Recognition of a bacterial acylphosphatase by a small binder

A methionine in a surface loop of bacterial acylphosphatase offers a partner both a greasy side chain to lean on and a backbone to pair with. Here the enzyme is the target of a 65-residue minibinder. All structures and changes in binding described below are computational predictions rather than experimental observations.

Target sequence: MKEIKCKVSGKVQMVMFRDFVQRKARSLGLRGTVENLEDGSLEAVAQGKVEDLETLIEHLHKGPFLARVLRVDVSWREPNEEFQGFKIIY

Starting binder sequence: MKVFRYRGYLIVEFLDEDGRPYYIPFREEPNGYTMIAPDGNPNKPTEADDVAEARRIIDEAERAQ

Co-folded model of the target and the binder:
Amino acid sequence: MKEIKCKVSGKVQMVMFRDFVQRKARSLGLRGTVENLEDGSLEAVAQGKVEDLETLIEHLHKGPFLARVLRVDVSWREPNEEFQGFKIIY
Amino acid sequence: MKVFRYRGYLIVEFLDEDGRPYYIPFREEPNGYTMIAPDGNPNKPTEADDVAEARRIIDEAERAQ
Repeated sequence: MKEIKCKVSGKVQMVMFRDFVQRKARSLGLRGTVENLEDGSLEAVAQGKVEDLETLIEHLHKGPFLARVLRVDVSWREPNEEFQGFKIIY
Repeated sequence: MKVFRYRGYLIVEFLDEDGRPYYIPFREEPNGYTMIAPDGNPNKPTEADDVAEARRIIDEAERAQ
């Protein structure tokens, strides 16, 4: 089990992006969180199998229909604490 | 996924956890489309139960301009 922290930049807030990430992560069996950051970007933290995490990263580069993703910054790390489910932070 | 056009807005169909549809209107802006939300709050999207309600939400947003 590995962990990624992703920062997604572009037109990514107010386009249902957090809902999109939560649905994709849950369908992949991933645990973690997603939240909007004050600088206009979005942060996703996900835990699971490497191949499923790579699939999530591919989804982040695409985004939901009305998003325009300019950049996805990915950091791979060892999980320190396991998340329960995949939740949106408000 | 179904998308409807109305007065330059988009109405996008989503499904809830029970598979029931709900609709969110999006306003066109120079940098793309942005969901209509009270006070611009991204945590409180304006949701409609059908397309007719979504159109009424758009009509109200136009009157407030």

That methionine, target Met14, makes a backbone hydrogen bond with the binder's fourth strand. The target's Val15, Met16, Phe65 and Leu66 extend the nonpolar surface, while its Lys11, Arg18, Arg26 and Tyr90 meet the binder's loops.

Trial 1 makes Met35Tyr in the fourth strand, where the old residue pairs with the backbone of target Met14 and rests against Met14 and Met16. The replacement is predicted to boost binding and is carried forward. Tyrosine preserves these contacts and adds a hydrogen bond to target Arg18. A ring with a polar tip probably suits this border between nonpolar and charged surface, although binder Leu10 loosens from target Leu66 and binder Thr34 loses its hydrogen bond to target Lys11.

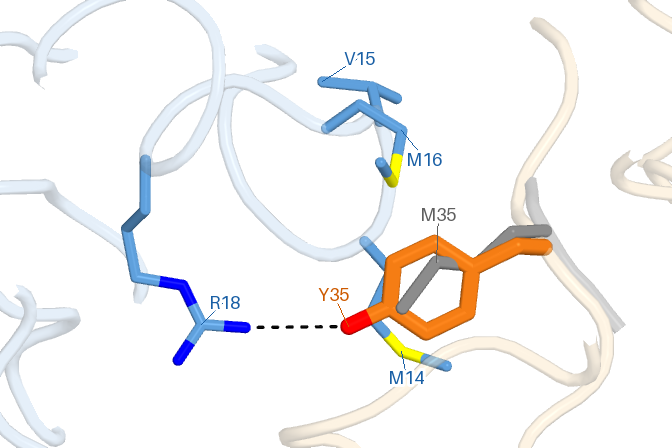
Met35Tyr, with the old side chain gray, the new one orange, and target Met14, Val15, Met16 and Arg18 blue. Throughout, dashed lines are the polar contacts of just the one model drawn; the text goes by what most predictions agree on, which may be fewer bonds.

Trial 2 brings Asn41Glu/Asn43Val to a binder loop. Asn41 has no lasting contact, whereas Asn43 hydrogen-bonds to target Arg18 and lies against Tyr90. Predicted binding diminishes sharply relative to the best design so far, and no reliable complex emerges. Valine's inability to make a side-chain hydrogen bond may matter, but either replacement could be responsible.

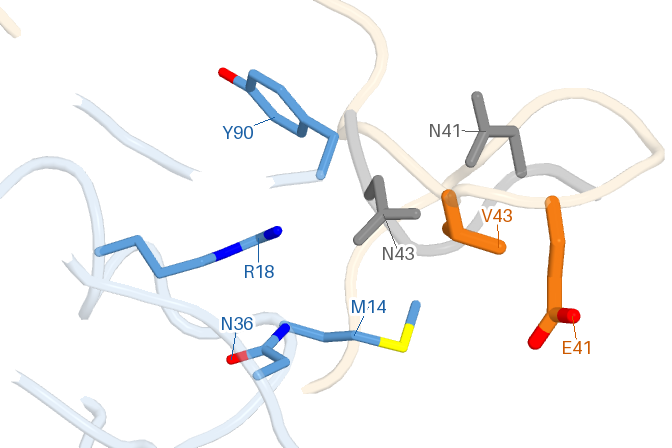
Asn41Glu/Asn43Val laid onto the earlier pose, with target Met14, Arg18, Asn36 and Tyr90.

In trial 3, Val12Ala/Asn43His changes the same asparagine and a second-strand valine that grazes target Phe65 and Leu66. The pair is expected to diminish binding greatly, leaving the binder's placement uncertain. Histidine may fit poorly beside target Arg18, or alanine may leave the binder's sheet underpacked.

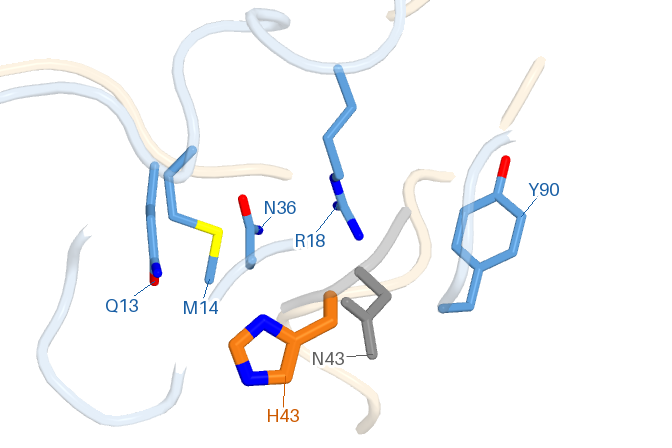
Asn43His with target Gln13, Met14, Arg18, Asn36 and Tyr90.

Trial 4, Glu17Trp/Asn43Lys, alters the binder's salt-bridge partner for target Arg26 and its loop contact with target Arg18. Computed binding is much diminished. No dependable structure results, but removing an acid and adding a base plausibly works against an arginine-rich surface.

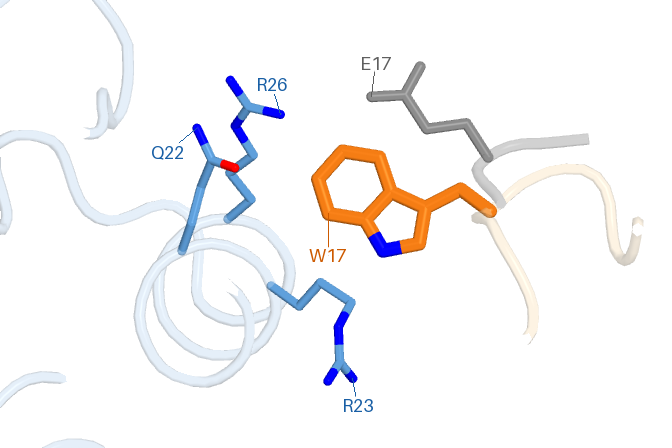
Glu17Trp laid onto the earlier pose, with target Gln22, Arg23 and Arg26.

Trial 5 tests Ala37Ser, at a binder loop position that brushes target Met14. Predicted binding is essentially unchanged, and alanine stays. Serine remains just as peripheral, its hydroxyl apparently finding no target partner, while binder Asn43 loses its backbone hydrogen bond to target Arg18.

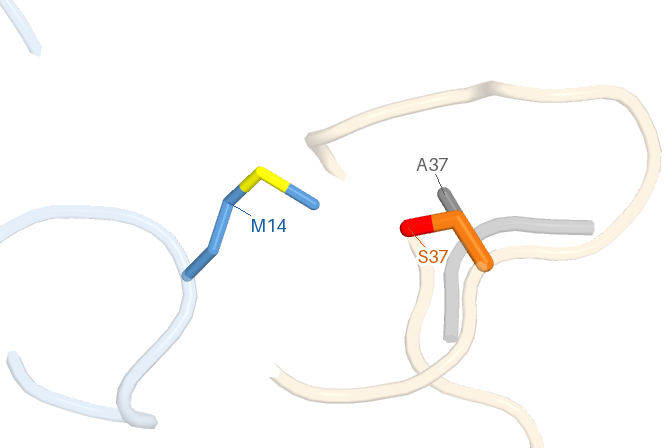
Ala37Ser beside target Met14.

Trial 6, Tyr35Phe/Asn43Asp, changes both binder residues that hydrogen-bond to target Arg18. Binding is predicted to hold about level, and neither replacement is kept. Phenylalanine retains the backbone pairing and methionine packing but loses the bond to Arg18, with which aspartate now forms a salt bridge. The loss and gain may cancel. Elsewhere, binder Thr34 regains target Lys11, and binder Val3 slips off target Phe65.

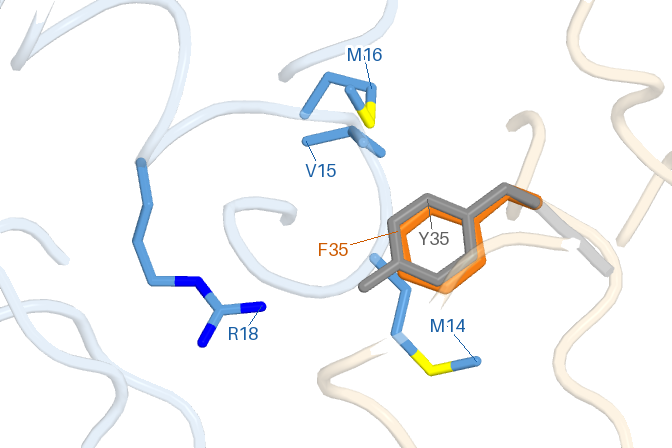
Tyr35Phe with target Met14, Val15, Met16 and Arg18.

Trial 7 revisits these partners of target Arg18 with Tyr35Ile/Asn43Arg. Modelled binding diminishes steeply, and the complex is poorly defined. The new arginine probably repels the target's, and branched isoleucine may not cover the methionines as a ring does.

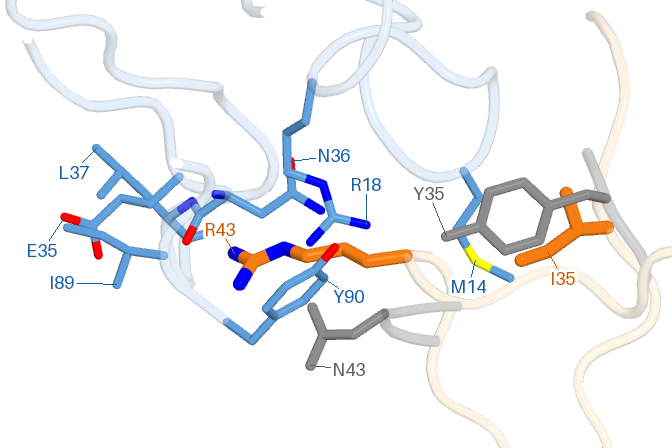
Tyr35Ile/Asn43Arg laid onto the earlier pose, with target residues including Met14, Arg18, Asn36 and Tyr90.

Trial 8 makes Tyr22Phe/Ile24Phe in the binder's third strand, where Ile24 presses on target Met16 and Tyr22 only skims it. The pair is predicted to diminish binding severely. With no trustworthy arrangement to inspect, crowding of Met16 by the new ring is one possibility and loss of the tyrosine hydroxyl another.

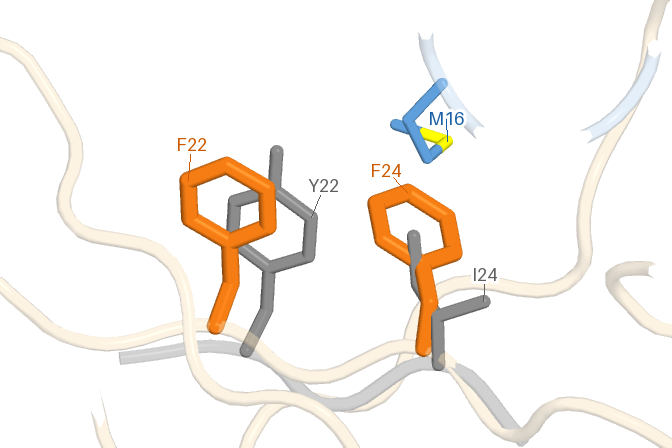
Tyr22Phe/Ile24Phe around target Met16.

In trial 9, Leu10Phe/Ile24Met changes that isoleucine again, along with a second-strand leucine in marginal contact with target Leu66. Predicted binding is greatly diminished, with no settled docking. Isoleucine's compact, strand-favoring shape may be needed against target Met16, though the added bulk at binder position 10 could also be at fault.

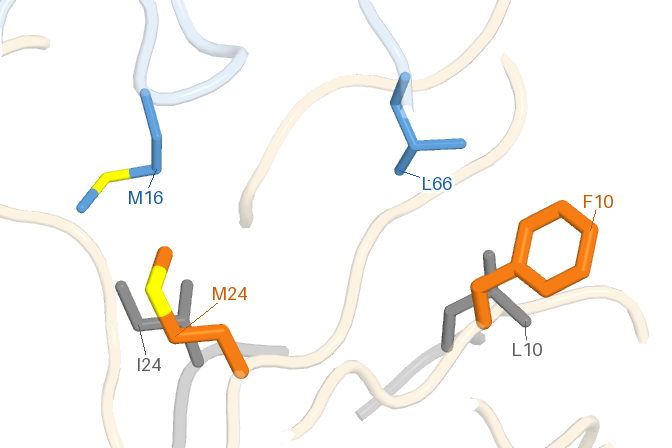
Leu10Phe/Ile24Met with target Met16 and Leu66.

Trial 10 introduces Tyr33Asn/Thr34Gln in the fourth strand, whose old side chains lean on target Leu66 and Met14, respectively. The replacements are expected to diminish binding heavily, and the binder cannot be placed with confidence. Asparagine likely leaves Leu66 uncovered, and losing two good strand formers may loosen the backbone pairing.

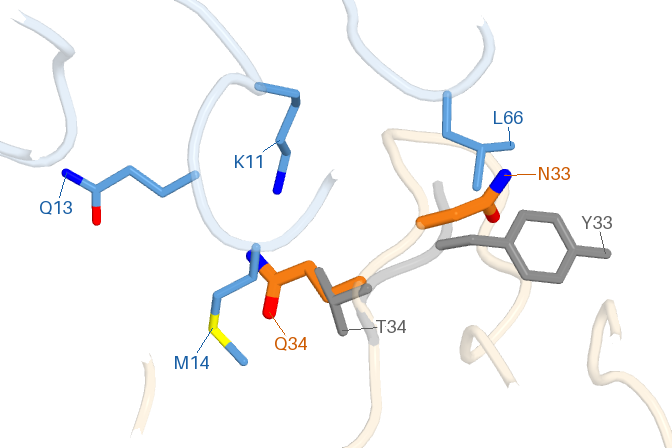
Tyr33Asn/Thr34Gln with target Lys11, Gln13, Met14 and Leu66.

Trial 11, Ile24Met/Tyr35Trp, exchanges two binder side chains that sit against target Met16. Computed binding diminishes markedly, without a credible complex. Tryptophan may be too broad for the tyrosine's place, but Ile24Met also appears in trial 9 and could account for both losses.

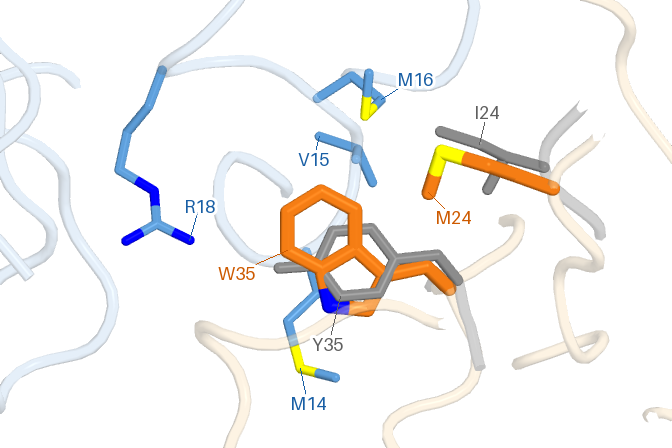
Ile24Met/Tyr35Trp with target Met14, Val15, Met16 and Arg18.

Trial 12 makes Leu10Met/Phe26Ile. Binder Phe26, in the third strand, spans target Val15 and Leu66, while binder Leu10 scarcely reaches Leu66. The pair is predicted to diminish binding by a wide margin. The new contacts are uncertain, but isoleucine is probably too short to bridge the two target loops.

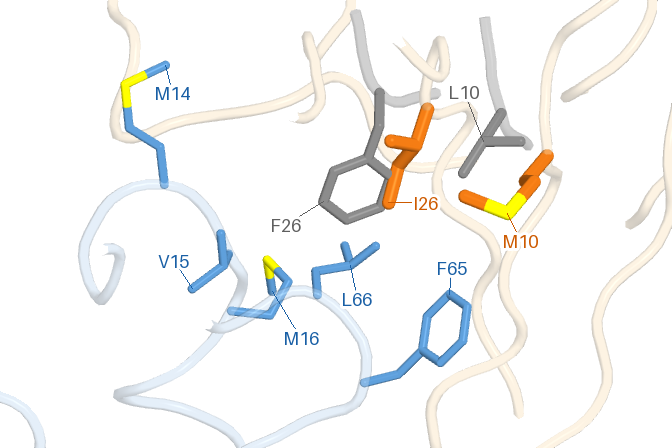
Leu10Met/Phe26Ile with target Met14, Val15, Met16, Phe65 and Leu66.

In trial 13, Phe14Ile/Asn31Arg replaces a second-strand ring resting on target Met16 and a loop residue at the fringe of target Lys11. Predicted binding diminishes, though less drastically. Isoleucine hardly reaches Met16, and arginine only grazes the like-charged target Lys11 and Arg68. Lost packing and repulsion may together outweigh new hydrogen bonds from binder Tyr33 and Thr34 to target Lys11. The best design so far still carries Met35Tyr alone.

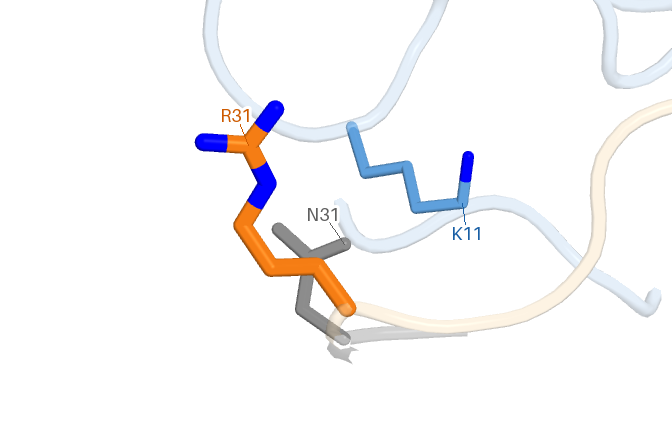
Asn31Arg beside target Lys11.

Trial 14, Asn31Asp/Pro42Glu, changes the same residue near target Lys11 and a loop proline lying against target Met14. Together they are predicted to boost binding, and both are kept. Aspartate forms a salt bridge with Lys11 and glutamate maintains the Met14 packing, although binder Asn43 loses its backbone bond to target Arg18. Charge complementarity is the likely reason, but the two contributions cannot be separated.

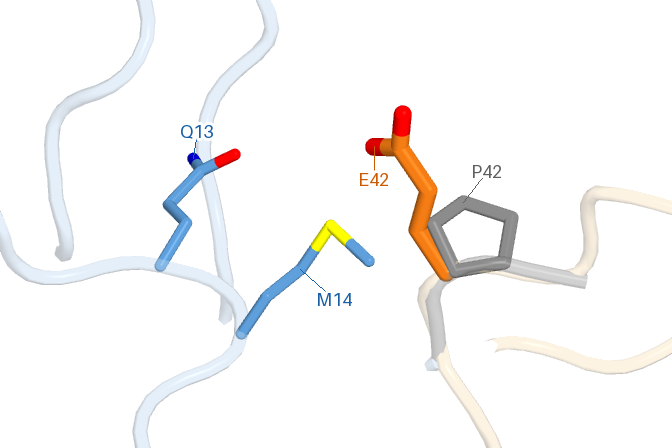
Pro42Glu with target Gln13 and Met14.

Trial 15 applies Thr34Glu/Asn43Asp. The threonine touches target Met14, and the asparagine engages target Arg18 and Tyr90. Modelled binding gets a boost, making this the best design so far. Glutamate keeps the Met14 contact and lies along target Lys11 in a salt bridge. Aspartate stays against Tyr90 and holds Arg18 through a salt bridge and a backbone hydrogen bond. Both acids appear to add attraction without sacrificing packing.

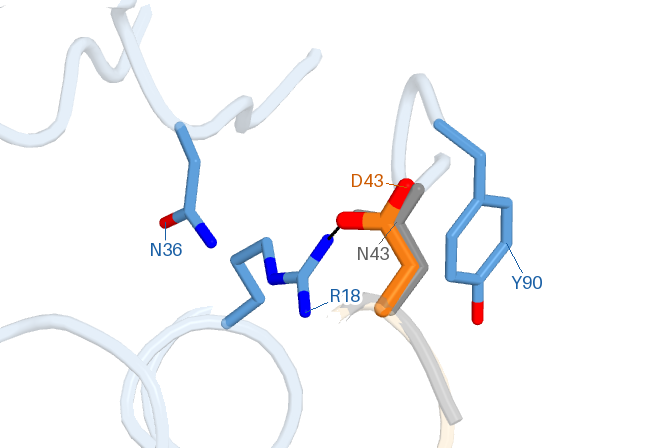
Asn43Asp with target Arg18, Asn36 and Tyr90.

In trial 16, Met1Gln/Lys44Leu changes the binder's first residue, which rests on target Phe65, and a loop lysine in glancing contact with target Tyr90. The pair is expected to boost binding and is carried forward. Glutamine still meets Phe65, while leucine now settles against Tyr90. That packing and the removal of a positive charge may explain the gain, though neither replacement is tested alone.

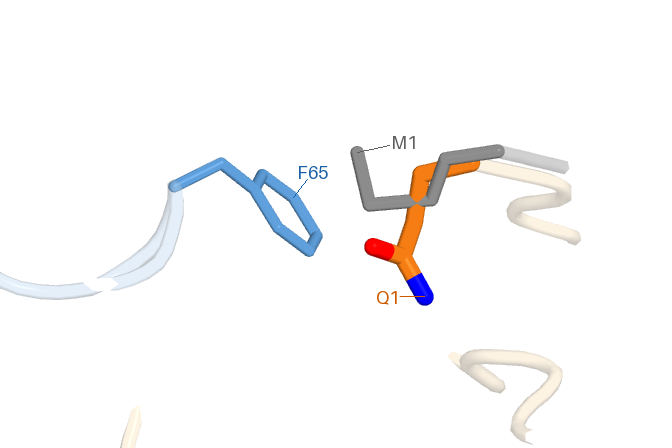
Met1Gln beside target Phe65.

Trial 17 makes Asp49Glu, at a binder loop position with no persistent target contact. Predicted binding stays about the same, and aspartate is retained. Glutamate finds no partner either, so keeping the charge while lengthening the side chain presumably matters little.

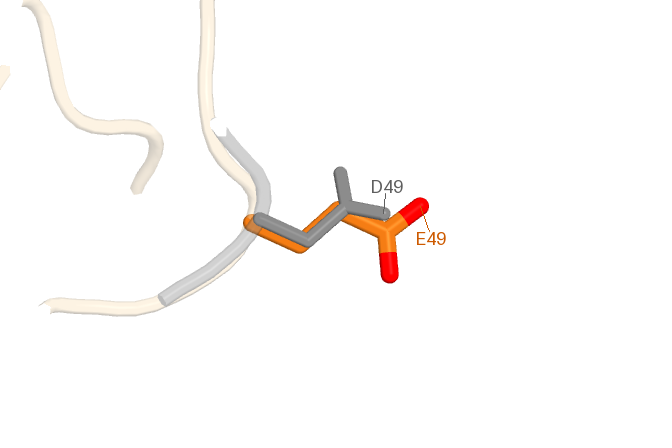
Asp49Glu, with no target residue close enough to be drawn.

Trial 18, Glu34Ala, trims the binder side chain that touches target Met14 and forms a salt bridge with Lys11. Little change in binding is predicted, and glutamate stays. Alanine still contacts Met14, while binder Glu29 takes up a salt bridge with target Lys11 and the backbone of binder Tyr33 adds a hydrogen bond to it. Neighbors thus seem able to stand in for this acid.

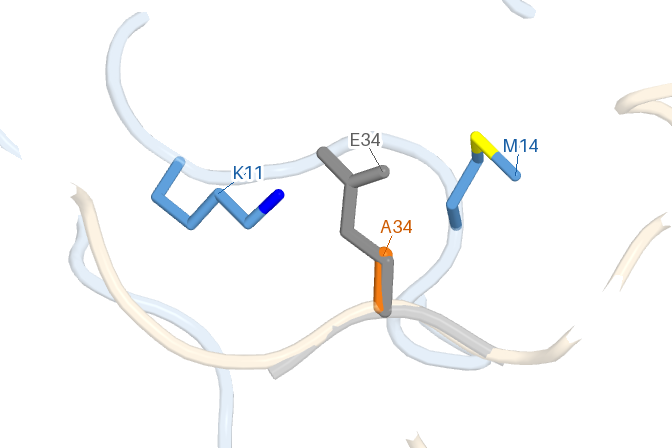
Glu34Ala with target Lys11 and Met14.

The best design overall comes from trial 16. Its replacements, Met1Gln/Asn31Asp/Thr34Glu/Met35Tyr/Pro42Glu/Asn43Asp/Lys44Leu, are together predicted to boost binding greatly over the start, and its interface is modelled with confidence.

Final binder sequence: QKVFRYRGYLIVEFLDEDGRPYYIPFREEPDGYEYIAPDGNEDLPTEADDVAEARRIIDEAERAQ

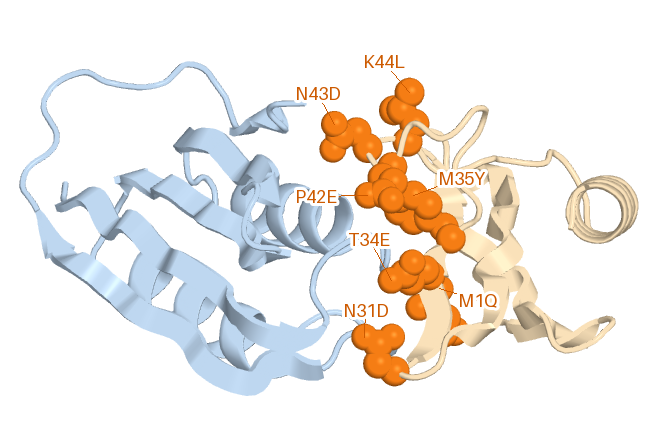
The final complex, with the target pale blue, the binder pale orange, and side chains that differ from the start as orange spheres.

The predictions favor a binder that pairs a strand with target Met14 and covers the adjoining nonpolar surface closely. Tyrosine suits binder position 35, where it touches both target methionines and reaches Arg18. Binder Phe14 and Ile24 cover target Met16, binder Phe26 and Tyr33 cover target Leu66, and binder Val3 and Val12 meet target Phe65. Reshaping these side chains looks risky, although the evidence comes from paired replacements.

Around that center, the predictions favor acids facing the target's bases: aspartate at binder position 31 for target Lys11, and at binder position 43 for target Arg18. The acid at binder position 34 appears dispensable, while glutamate at 42 and a leucine at 44, against target Tyr90, each belong to a favorable pair. The choices to avoid are positive charges at binder positions 31 and 43, valine or histidine at 43, and the loss of aromatic rings from the center of the interface.